The target is a NinB family protein from Oceanospirillales: MTKEVVIRVDSIKGAQFALSRASAAISKGIEAGPIEVVLRRPGKSRLQEEKYHAMIGDIHRQCFRGYSVEGVKAVLVNQFAHEMEEQGTPLSKPGERVWDWVLQSPVYVRPSTTKFRKAEAAAFMEFLYATGAELEVAWSEPALKAYSEFKEAA

The starting nanobody, numbered sequentially rather than by an antibody scheme: QVQLQESGGGSVQPGGSLTLSCAASGYTGSIKYMGWFRQAPGKENEGVAAINVRDGSTTYADSVKGRFTISRDNAKDTVYLRMNSLKPEDTAIYYCASATRTFGGLPVWKYWGQGTQVTVSS

Predicted starting complex, target first:
């Protein structure tokens, strides 16, 4: 299964390196058949995920160092979903419990951050910031930048 | 504030045993969980074992189940990790950690020791 190759170009200075990588990917990909090259602006979902990752990373390193980042993200998303339900504004794509017939136990499938609506993504950013304050996280410069950019766009 | 100090690290041959100790001091009455974590060179930090201070229940990583035992001396605010049948893959810096609260059901491991080296080699 061939994954989509995405190469981000943030500046003219980085464009030559990005073109070199694109050329290699095209050469390799054409061996399996025709490919399509797409130039587009970064998607909102991808940019939002990058902002989450900066803040989640700080929480992970300072409070949950013994867990995987994906596990910490799962806990944060689950807690956020719970708080949204308590506020009377449940997520549009909530998590679900499915029964595992082999293990005879429930399995919780958490909500996906890529499926958050715009207002839910904004609430999640605020939730991450508030959670970090509650847990006494010292925000890194990338996390402060991510939150600042979120506040400007909101 | 909680301070943690590990001891008991060292070098052993494969199949050998070591016992690590972690002494807690400071506001130890607020501790709800204590645990052991390890980080091998070039690898991410991973949980090894944890104990609930109140009820004594324990959890272990699958890679150490049956070989490692976490235990606690309530009178001394000290946690032990008995490591048997050691393998070269167990070589790592071992850290003690404690949590005074939970978030979303997980212990929040805010307090960490400095680490103690365990080396398993022939």
């Amino acid at each position: 299964m061939t994954k989509e190759v995405v190469i981000r170009v943030d500046s003219i200075k980085g464009a030559q390196f990005a073109l070199s990588r694109a050329s290699a990917a095209i050469s390799k990909g054409i061996e399996a058949g025709p490919i399509e090259v797409v130039l587009r602006r970064p998607g909102k979902s991808r940019l939002q995920e990058e902002k989450y990752h900066a803040m989640i990373g700080d929480i992970h390193r300072q409070c949950f160092r013994g867990y995987s980042v994906e596990g910490v993200k799962a806990v944060l998303v689950n807690q956020f979903a719970h708080e949204m339900e308590e506020q009377g504004t449940p997520l549009s794509k909530p998590g679900e419990r499915v029964w595992d017939w082999v293990l005879q136990s429930p399995v919780y499938v958490r909500p996906s951050t890529t499926k958050f609506r715009k207002a839910e993504a904004a609430a999640f950013m605020e939730f991450l910031y508030a959670t970090g304050a509650e847990l006494e996280v010292a925000w890194s410069e990338p996390a402060l930048k991510a939150y600042s950019e979120f506040k400007e766009a909101a | 504030q909680v301070q943690l100090q590990e001891s008991g690290g060292g070098s052993v041959q494969p199949g050998g045993s070591l016992t690590l100790s972690c002494a807690a001091s400071g506001y130890t009455g607020s501790i709800k969980y204590m645990g052991w974590f390890r980080q091998a060179p070039g690898k991410e930090n991973e949980g090894v074992a944890a104990i609930n201070v109140r009820d004594g229940s324990t959890t272990y990583a699958d890679s150490v189940k049956g070989r490692f035992t976490i235990s606690r001396d309530n009178a001394k605010d000290t946690v032990y990790l008995r490591m048997n049948s050691l393998k070269p893959e167990d070589t790592a810096i071992y850290y003690c950690a404690s949590a005074t609260r939970t978030f979303g059901g997980l212990p929040v491991w805010k307090y960490w020791g400095q680490g103690t080296q365990v080396t398993v080699s022939s």

All structures here, and all gains, losses or neutral effects, are computational estimates rather than measurements.

## Mutant 1: positions 106, 108, 109

Leu106→Val, Val108→Lys and Trp109→Val alter the binder's CDR3 loop. Leu106 lies against target Phe64, Tyr67 and Val75, and Val108 against target Cys63 and Phe64. Trp109 hydrogen-bonds to target Tyr67 and pairs backbones with Cys63.

Predicted affinity falls sharply, and no reliable binding mode emerges. Shrinking hydrophobic side chains while placing a charge beside target Phe64 may be responsible.

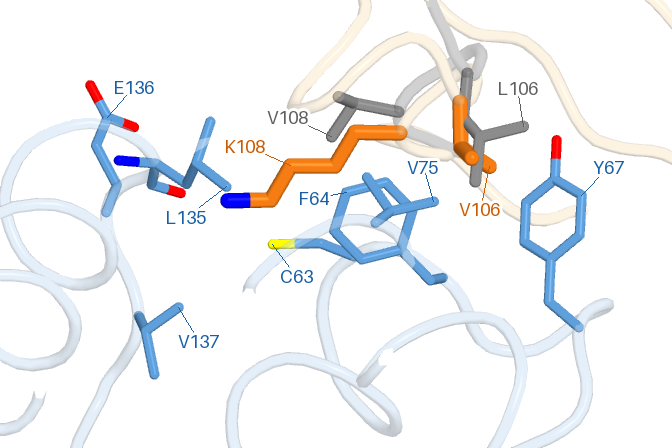
Val108→Lys and Leu106→Val overlaid on the parent's pose, with old side chains gray, new ones orange and target residues, including Cys63, Phe64 and Tyr67, blue. Throughout, dashed lines are the polar contacts of just the one model drawn; the text goes by what most predictions agree on, which may be fewer bonds.

## Mutant 2: positions 101, 104, 107

The replacements are Arg101→Ile, Gly104→Val and Pro107→Gly. Arg101 forms a salt bridge with target Glu134 and leans on Leu135. Gly104 only grazes target Val75 and Gln79, as Pro107 does Cys63, Phe64 and Tyr67.

The mutant comes out far behind in the prediction, with its placement uncertain. Isoleucine cannot keep the salt bridge, and exchanging glycine and proline residues may also reshape the loop.

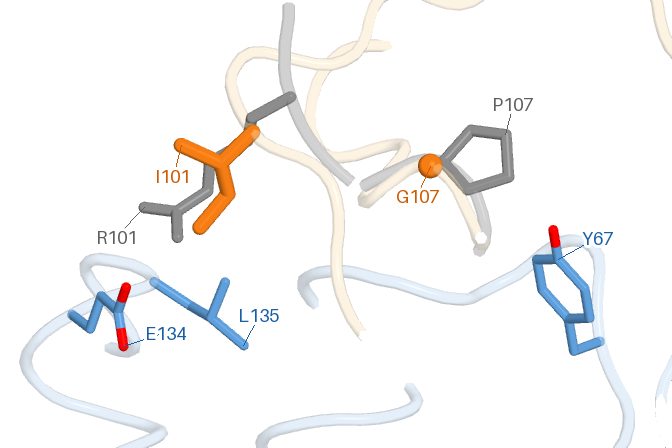
Arg101→Ile and Pro107→Gly beside target Tyr67, Glu134 and Leu135.

## Mutant 3: positions 103, 104

Phe103→Trp is paired with Gly104→Ser. Phe103 sits among target Phe64, Val75, Leu76, Gln79 and Thr131, while Gly104 makes only glancing contact.

The pair is predicted to be beneficial, and this mutant becomes the parent. Trp103 keeps the old contacts and also reaches target Phe127 and Leu135, while Ser104 hydrogen-bonds to target Gln79. The larger ring probably fills this mostly hydrophobic pocket better, though the new polar contact could matter too.

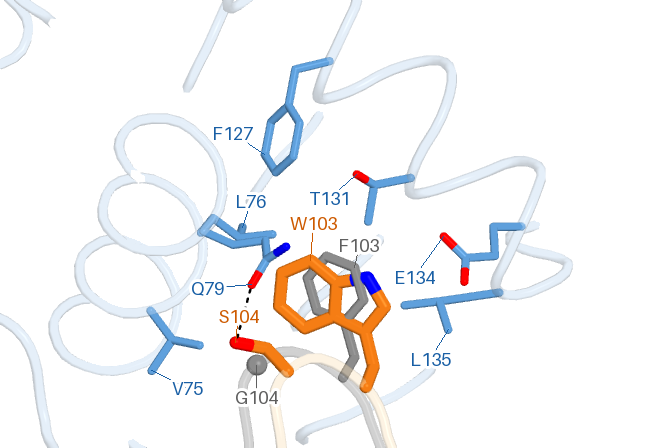
Phe103→Trp and Gly104→Ser with target Gln79, Phe127, Thr131 and Leu135.

## Mutant 4: positions 59, 110

Thr59→Leu changes a CDR2 residue that touches target Gln104. Lys110→His changes a CDR3 residue that rests on target Cys63 and hydrogen-bonds to the backbone of Leu135 and Glu136.

The combination is computed to be strongly unfavorable and yields no dependable complex. Histidine, shorter and mostly uncharged, probably serves those backbone carbonyls poorly, although Leu59 may share the blame.

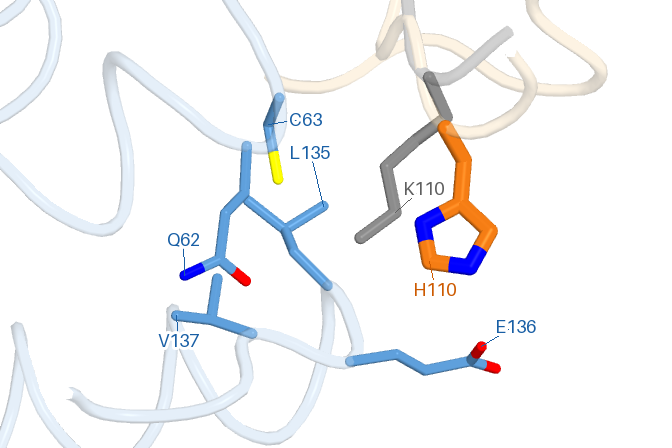
Lys110→His near target Cys63, Leu135 and Glu136.

## Mutant 5: positions 101, 106, 110

This mutant carries Arg101→Ser, Leu106→Asn and Lys110→Gln. In the parent, Arg101 engages both the side chain and backbone of target Glu134. Leu106 covers the target's Phe64, Tyr67 and Val75 patch, and Lys110 bonds to target Leu135 and Glu136.

It underperforms badly in silico and cannot be placed with confidence. Likely costs are the loss of positive charge near target Glu134 and Glu136, and a polar amide facing a hydrophobic surface.

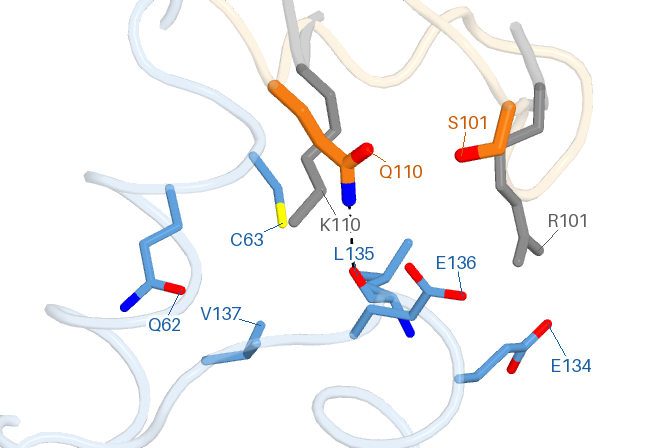
Lys110→Gln and Arg101→Ser with target Cys63, Glu134, Leu135 and Glu136.

## Mutant 6: positions 103, 104, 110

The reversions Trp103→Phe and Ser104→Gly come with Lys110→Pro. Trp103 fills the pocket, Ser104 bonds to target Gln79, and Lys110 holds the target backbone at Leu135 and Glu136.

Predicted affinity falls steeply, leaving no well-defined pose. The sequence is simply the starting design with Pro110. A plausible reading is that the lysine's hydrogen bonds vanish with nothing to replace them, on top of surrendering the earlier gain.

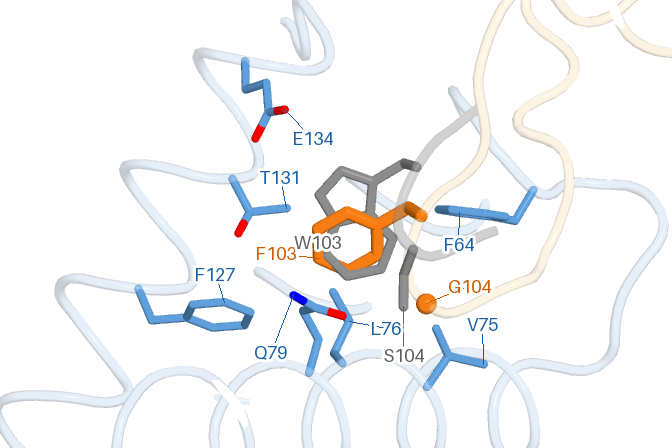
Trp103→Phe and Ser104→Gly among target Phe64, Gln79, Phe127 and Thr131.

## Mutant 7: positions 101, 108

Arg101→Tyr replaces the salt-bridge partner of target Glu134, and Val108→Glu replaces a side chain nestled against target Cys63 and Phe64.

Together they are predicted to be highly deleterious, and the new contacts remain unresolved. Tyrosine lacks the complementary charge, and burying glutamate against a nonpolar surface is probably costly.

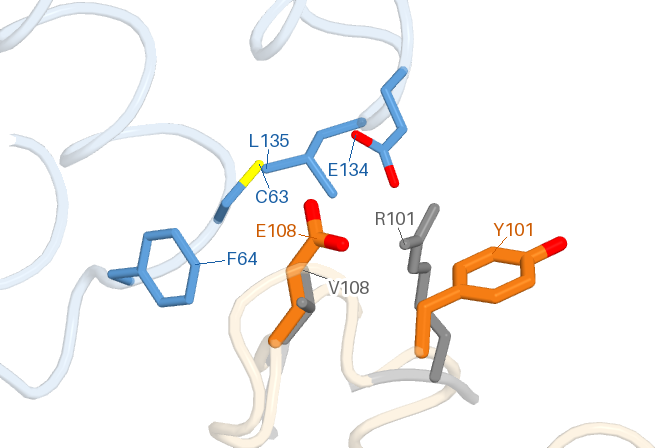
Arg101→Tyr and Val108→Glu overlaid on the parent's pose, with target Cys63, Phe64, Glu134 and Leu135.

## Mutant 8: positions 103, 109

Trp103→Gln and Trp109→Met exchange the tryptophan in the pocket and the one that bonds to target Tyr67 and Cys63.

The mutant comes out well behind the parent in the prediction, without a trustworthy pose. Glutamine offers little of the indole's broad hydrophobic face, which may explain the drop. The effect of Met109 cannot be separated.

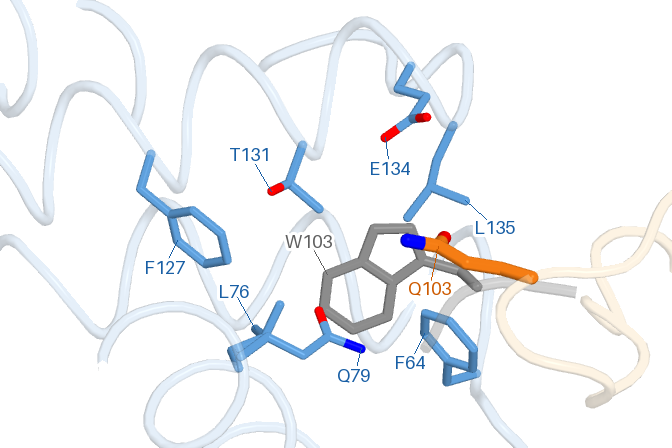
Trp103→Gln among target Phe64, Leu76, Phe127 and Leu135.

## Mutant 9: positions 106, 109, 110

Here the replacements are Leu106→Met, Trp109→Arg and Lys110→Pro. Leu106 covers the hydrophobic patch, Trp109 lies against target Tyr67, and Lys110 supplies the hydrogen bonds to target Leu135 and Glu136.

This mutant outperforms the parent in silico and takes its place. Arg109 keeps the backbone pairing with target Cys63 and bonds to the backbone of Gln62, Leu135 and Glu136. Met106 covers the same patch, and Pro110 only brushes target Cys63.

The pose also shifts. In the binder's framework, Phe37 meets target Tyr67, Glu44 meets Ser68, and Asn45 bonds to the Gly66 backbone. Binder Arg101 loses its backbone bond to target Glu134 and its close fit against Glu134 and Leu135. Arg109 appears to inherit the lysine's job, which could explain why proline is tolerated here, unlike in mutant 6.

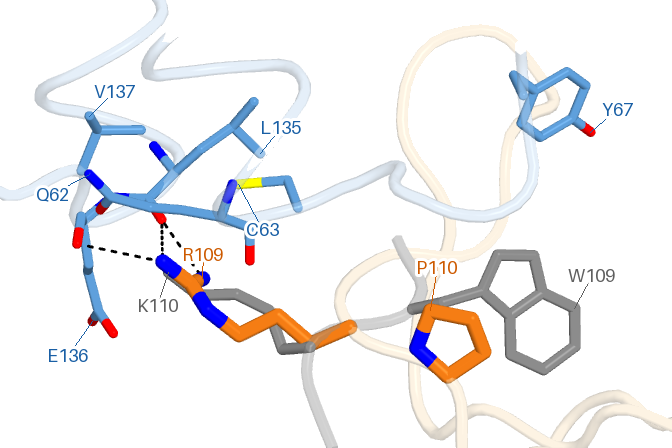
Trp109→Arg and Lys110→Pro with target Gln62, Cys63, Tyr67, Leu135 and Glu136.

## Mutant 10: positions 104, 107

Ser104→Asp alters the hydrogen-bond partner of target Gln79, and Pro107→Asp alters a residue now resting on target Tyr67.

The computed effect is very unfavorable, with no convincing binding mode. Neither target partner offers a positive charge, so the carboxylates may lose water without compensation.

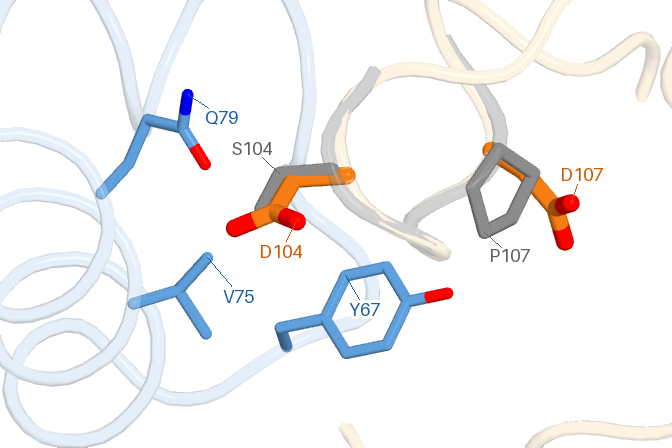
Pro107→Asp and Ser104→Asp near target Tyr67, Val75 and Gln79.

## Mutant 11: positions 58, 107

Thr58→Ala changes a CDR2 residue with no persistent target contact, while Pro107→Phe changes the proline against target Tyr67.

Predicted affinity rises, and both replacements pass into the new parent. Phe107 hydrogen-bonds through its backbone to target Tyr67. Binder Met106 now reaches target Val72 and binder Trp112 bonds to the backbone of target Arg65, while binder Asn45 fits less closely against target Gly66. Removing proline frees a backbone NH and may let the loop settle, so the benefit need not come from the phenyl ring. The contacts reveal no role for Ala58.

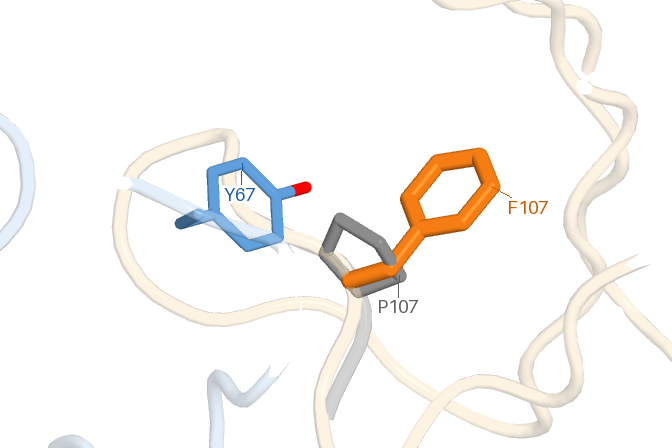
Pro107→Phe beside target Tyr67.

## Mutant 12: positions 107, 109, 110

Phe107→His, Arg109→Asn and Pro110→Gln come together. Phe107 bonds to target Tyr67, Arg109 ties into the target backbone at Gln62, Cys63, Leu135 and Glu136, and Pro110 skims target Cys63 and Arg65.

The mutant underperforms by a wide margin in silico, though it still adopts a pose. His107 keeps the bond to target Tyr67, Asn109 retains only the pairing with Cys63, and Gln110 finds no steady partner. Framework contacts rearrange, with binder Glu44 losing its hydrogen bond to target Ser68. The likeliest cause is that asparagine lacks the reach and charge that let arginine bridge separate stretches of target backbone.

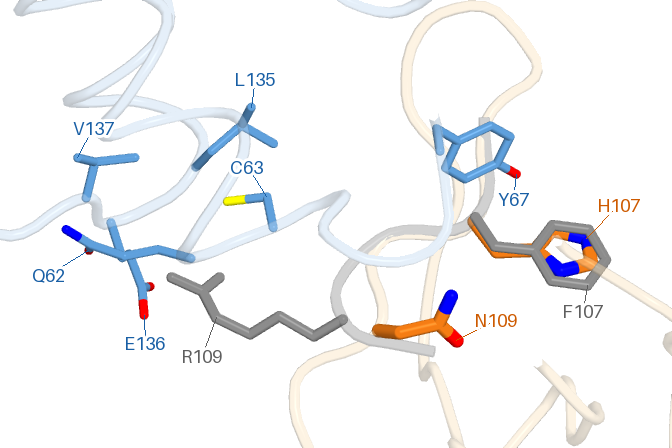
Arg109→Asn and Phe107→His with target Gln62, Cys63, Tyr67, Leu135 and Glu136.

## Mutant 13: positions 103, 105, 109

Trp103→Leu, Gly105→Arg and Arg109→Gly affect the pocket residue, a glycine in faint contact with target Tyr67, and the arginine bridging the target backbone.

The set is predicted to be severely deleterious, and no clear complex forms in the model. An underfilled pocket and the missing side-chain bonds at position 109 could each contribute, leaving the role of Arg105 unknown.

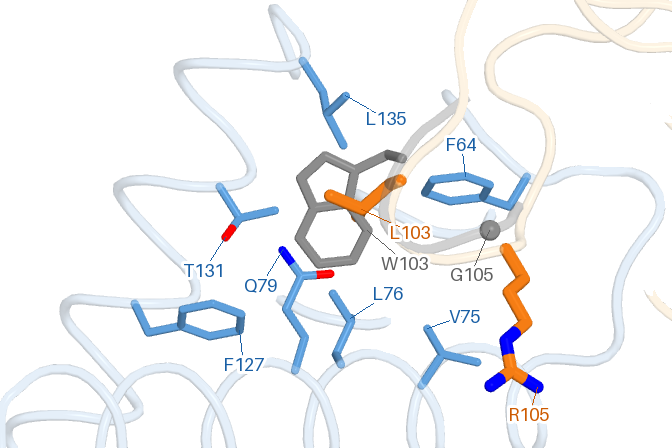
Trp103→Leu and Gly105→Arg near target Phe64, Val75, Gln79 and Phe127.

## Mutant 14: positions 104, 105

Ser104→Leu and Gly105→Asp change adjacent small residues. The first bonds to target Gln79, and the second lies at the edge of target Tyr67.

A large fall in predicted affinity follows, and the binder's position becomes uncertain. Leucine has no side-chain hydrogen bond to offer, and this part of the loop may need small residues to turn.

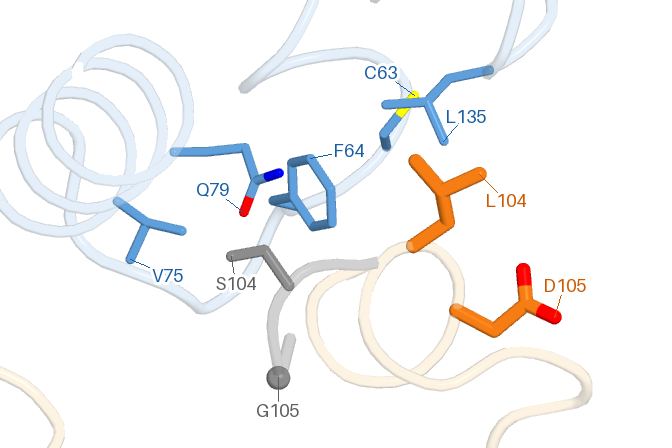
Ser104→Leu and Gly105→Asp overlaid on the parent's pose, with target Phe64, Val75 and Gln79.

## Mutant 15: positions 103, 106

Trp103→Leu is combined with Met106→Tyr. Trp103 contacts target Phe64, Leu76, Gln79, Phe127, Thr131 and Leu135, while Met106 spans target Phe64, Tyr67, Val72 and Val75.

In the prediction, the mutant comes out far behind but stays docked. Leu103 reaches only target Phe64 and Val75, whereas Tyr106 keeps the methionine's partners and adds target Gly71. Binder Arg101 regains target Leu135, and binder Trp112 slips off target Gly66. The vacated pocket is the likelier cause, although tyrosine's bulk may also carry a cost.

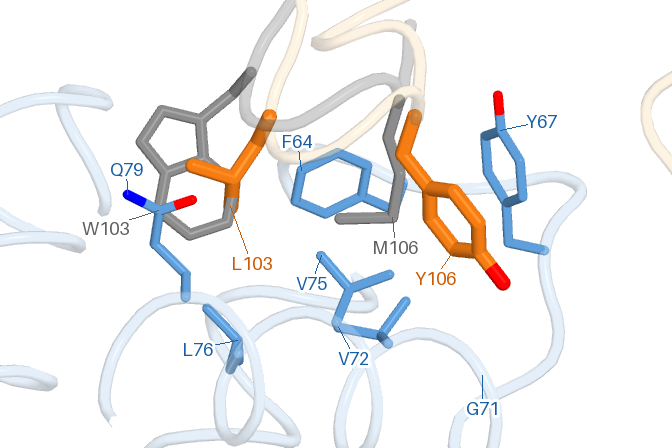
Trp103→Leu and Met106→Tyr with target Phe64, Tyr67, Gly71, Val72 and Val75.

## Mutant 16: positions 103, 105

Trp103→Gly and Gly105→Ile replace the pocket tryptophan and the glycine that grazes target Tyr67.

The pair is computed to be markedly unfavorable, with no credible pose. Glycine presumably leaves the pocket empty, and a branched side chain at 105 may strain the loop.

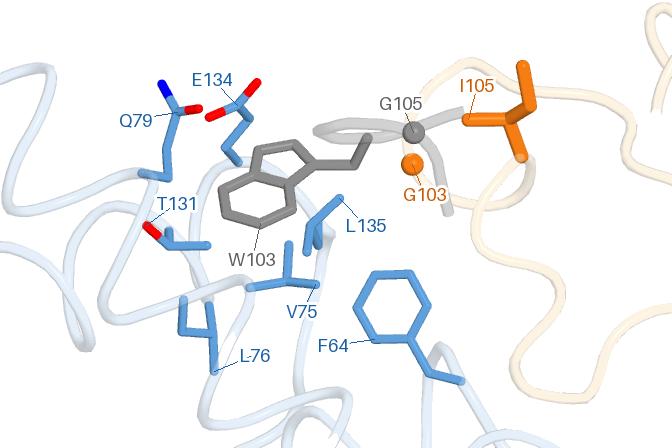
Trp103→Gly and Gly105→Ile overlaid on the parent's pose, with target Phe64, Leu76, Thr131 and Leu135.

## What the predictions favor

Mutant 11 is the best design overall and comes out far ahead of the start in the prediction. It carries Thr58→Ala, Phe103→Trp, Gly104→Ser, Leu106→Met, Pro107→Phe, Trp109→Arg and Lys110→Pro, and its interface is modelled with confidence.

Its sequence: QVQLQESGGGSVQPGGSLTLSCAASGYTGSIKYMGWFRQAPGKENEGVAAINVRDGSATYADSVKGRFTISRDNAKDTVYLRMNSLKPEDTAIYYCASATRTWSGMFVRPYWGQGTQVTVSS

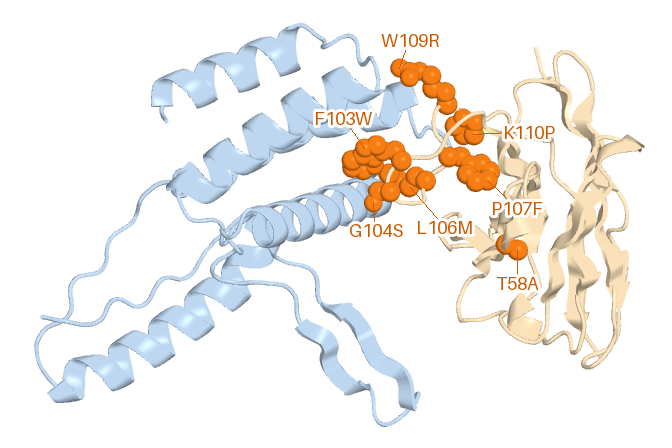
The whole final complex, with the target pale blue, the binder pale orange and side chains that differ from the start as orange spheres.

CDR3 carries most of the interface, though preferences at single positions are inferences because every mutant combines replacements. The predictions favor tryptophan at binder position 103, filling the target pocket lined by Phe64, Leu76, Phe127, Thr131 and Leu135. They also favor a long, positively charged donor for the target backbone at Leu135 and Glu136, supplied by either Lys110 or, in the best design, Arg109. The backbone of position 109 pairs with target Cys63.

Around these anchors, the favored binder has methionine or leucine at 106 and valine at 108 against target Phe64, Arg101 opposite target Glu134, and Ser104 bonding to target Gln79. It keeps glycine at 105 and a backbone at 107 free to bond with target Tyr67. Its framework residues Phe37, Glu44, Asn45 and Trp112 hold the target loop from Arg65 to Ser68.

The predictions disfavor combinations that shrink residue 103, put charged or small polar side chains at 106 or 108, introduce aspartate at 104, 105 or 107, or remove Arg101. They likewise disfavor leaving the target backbone at Leu135 and Glu136 without a long, charged donor.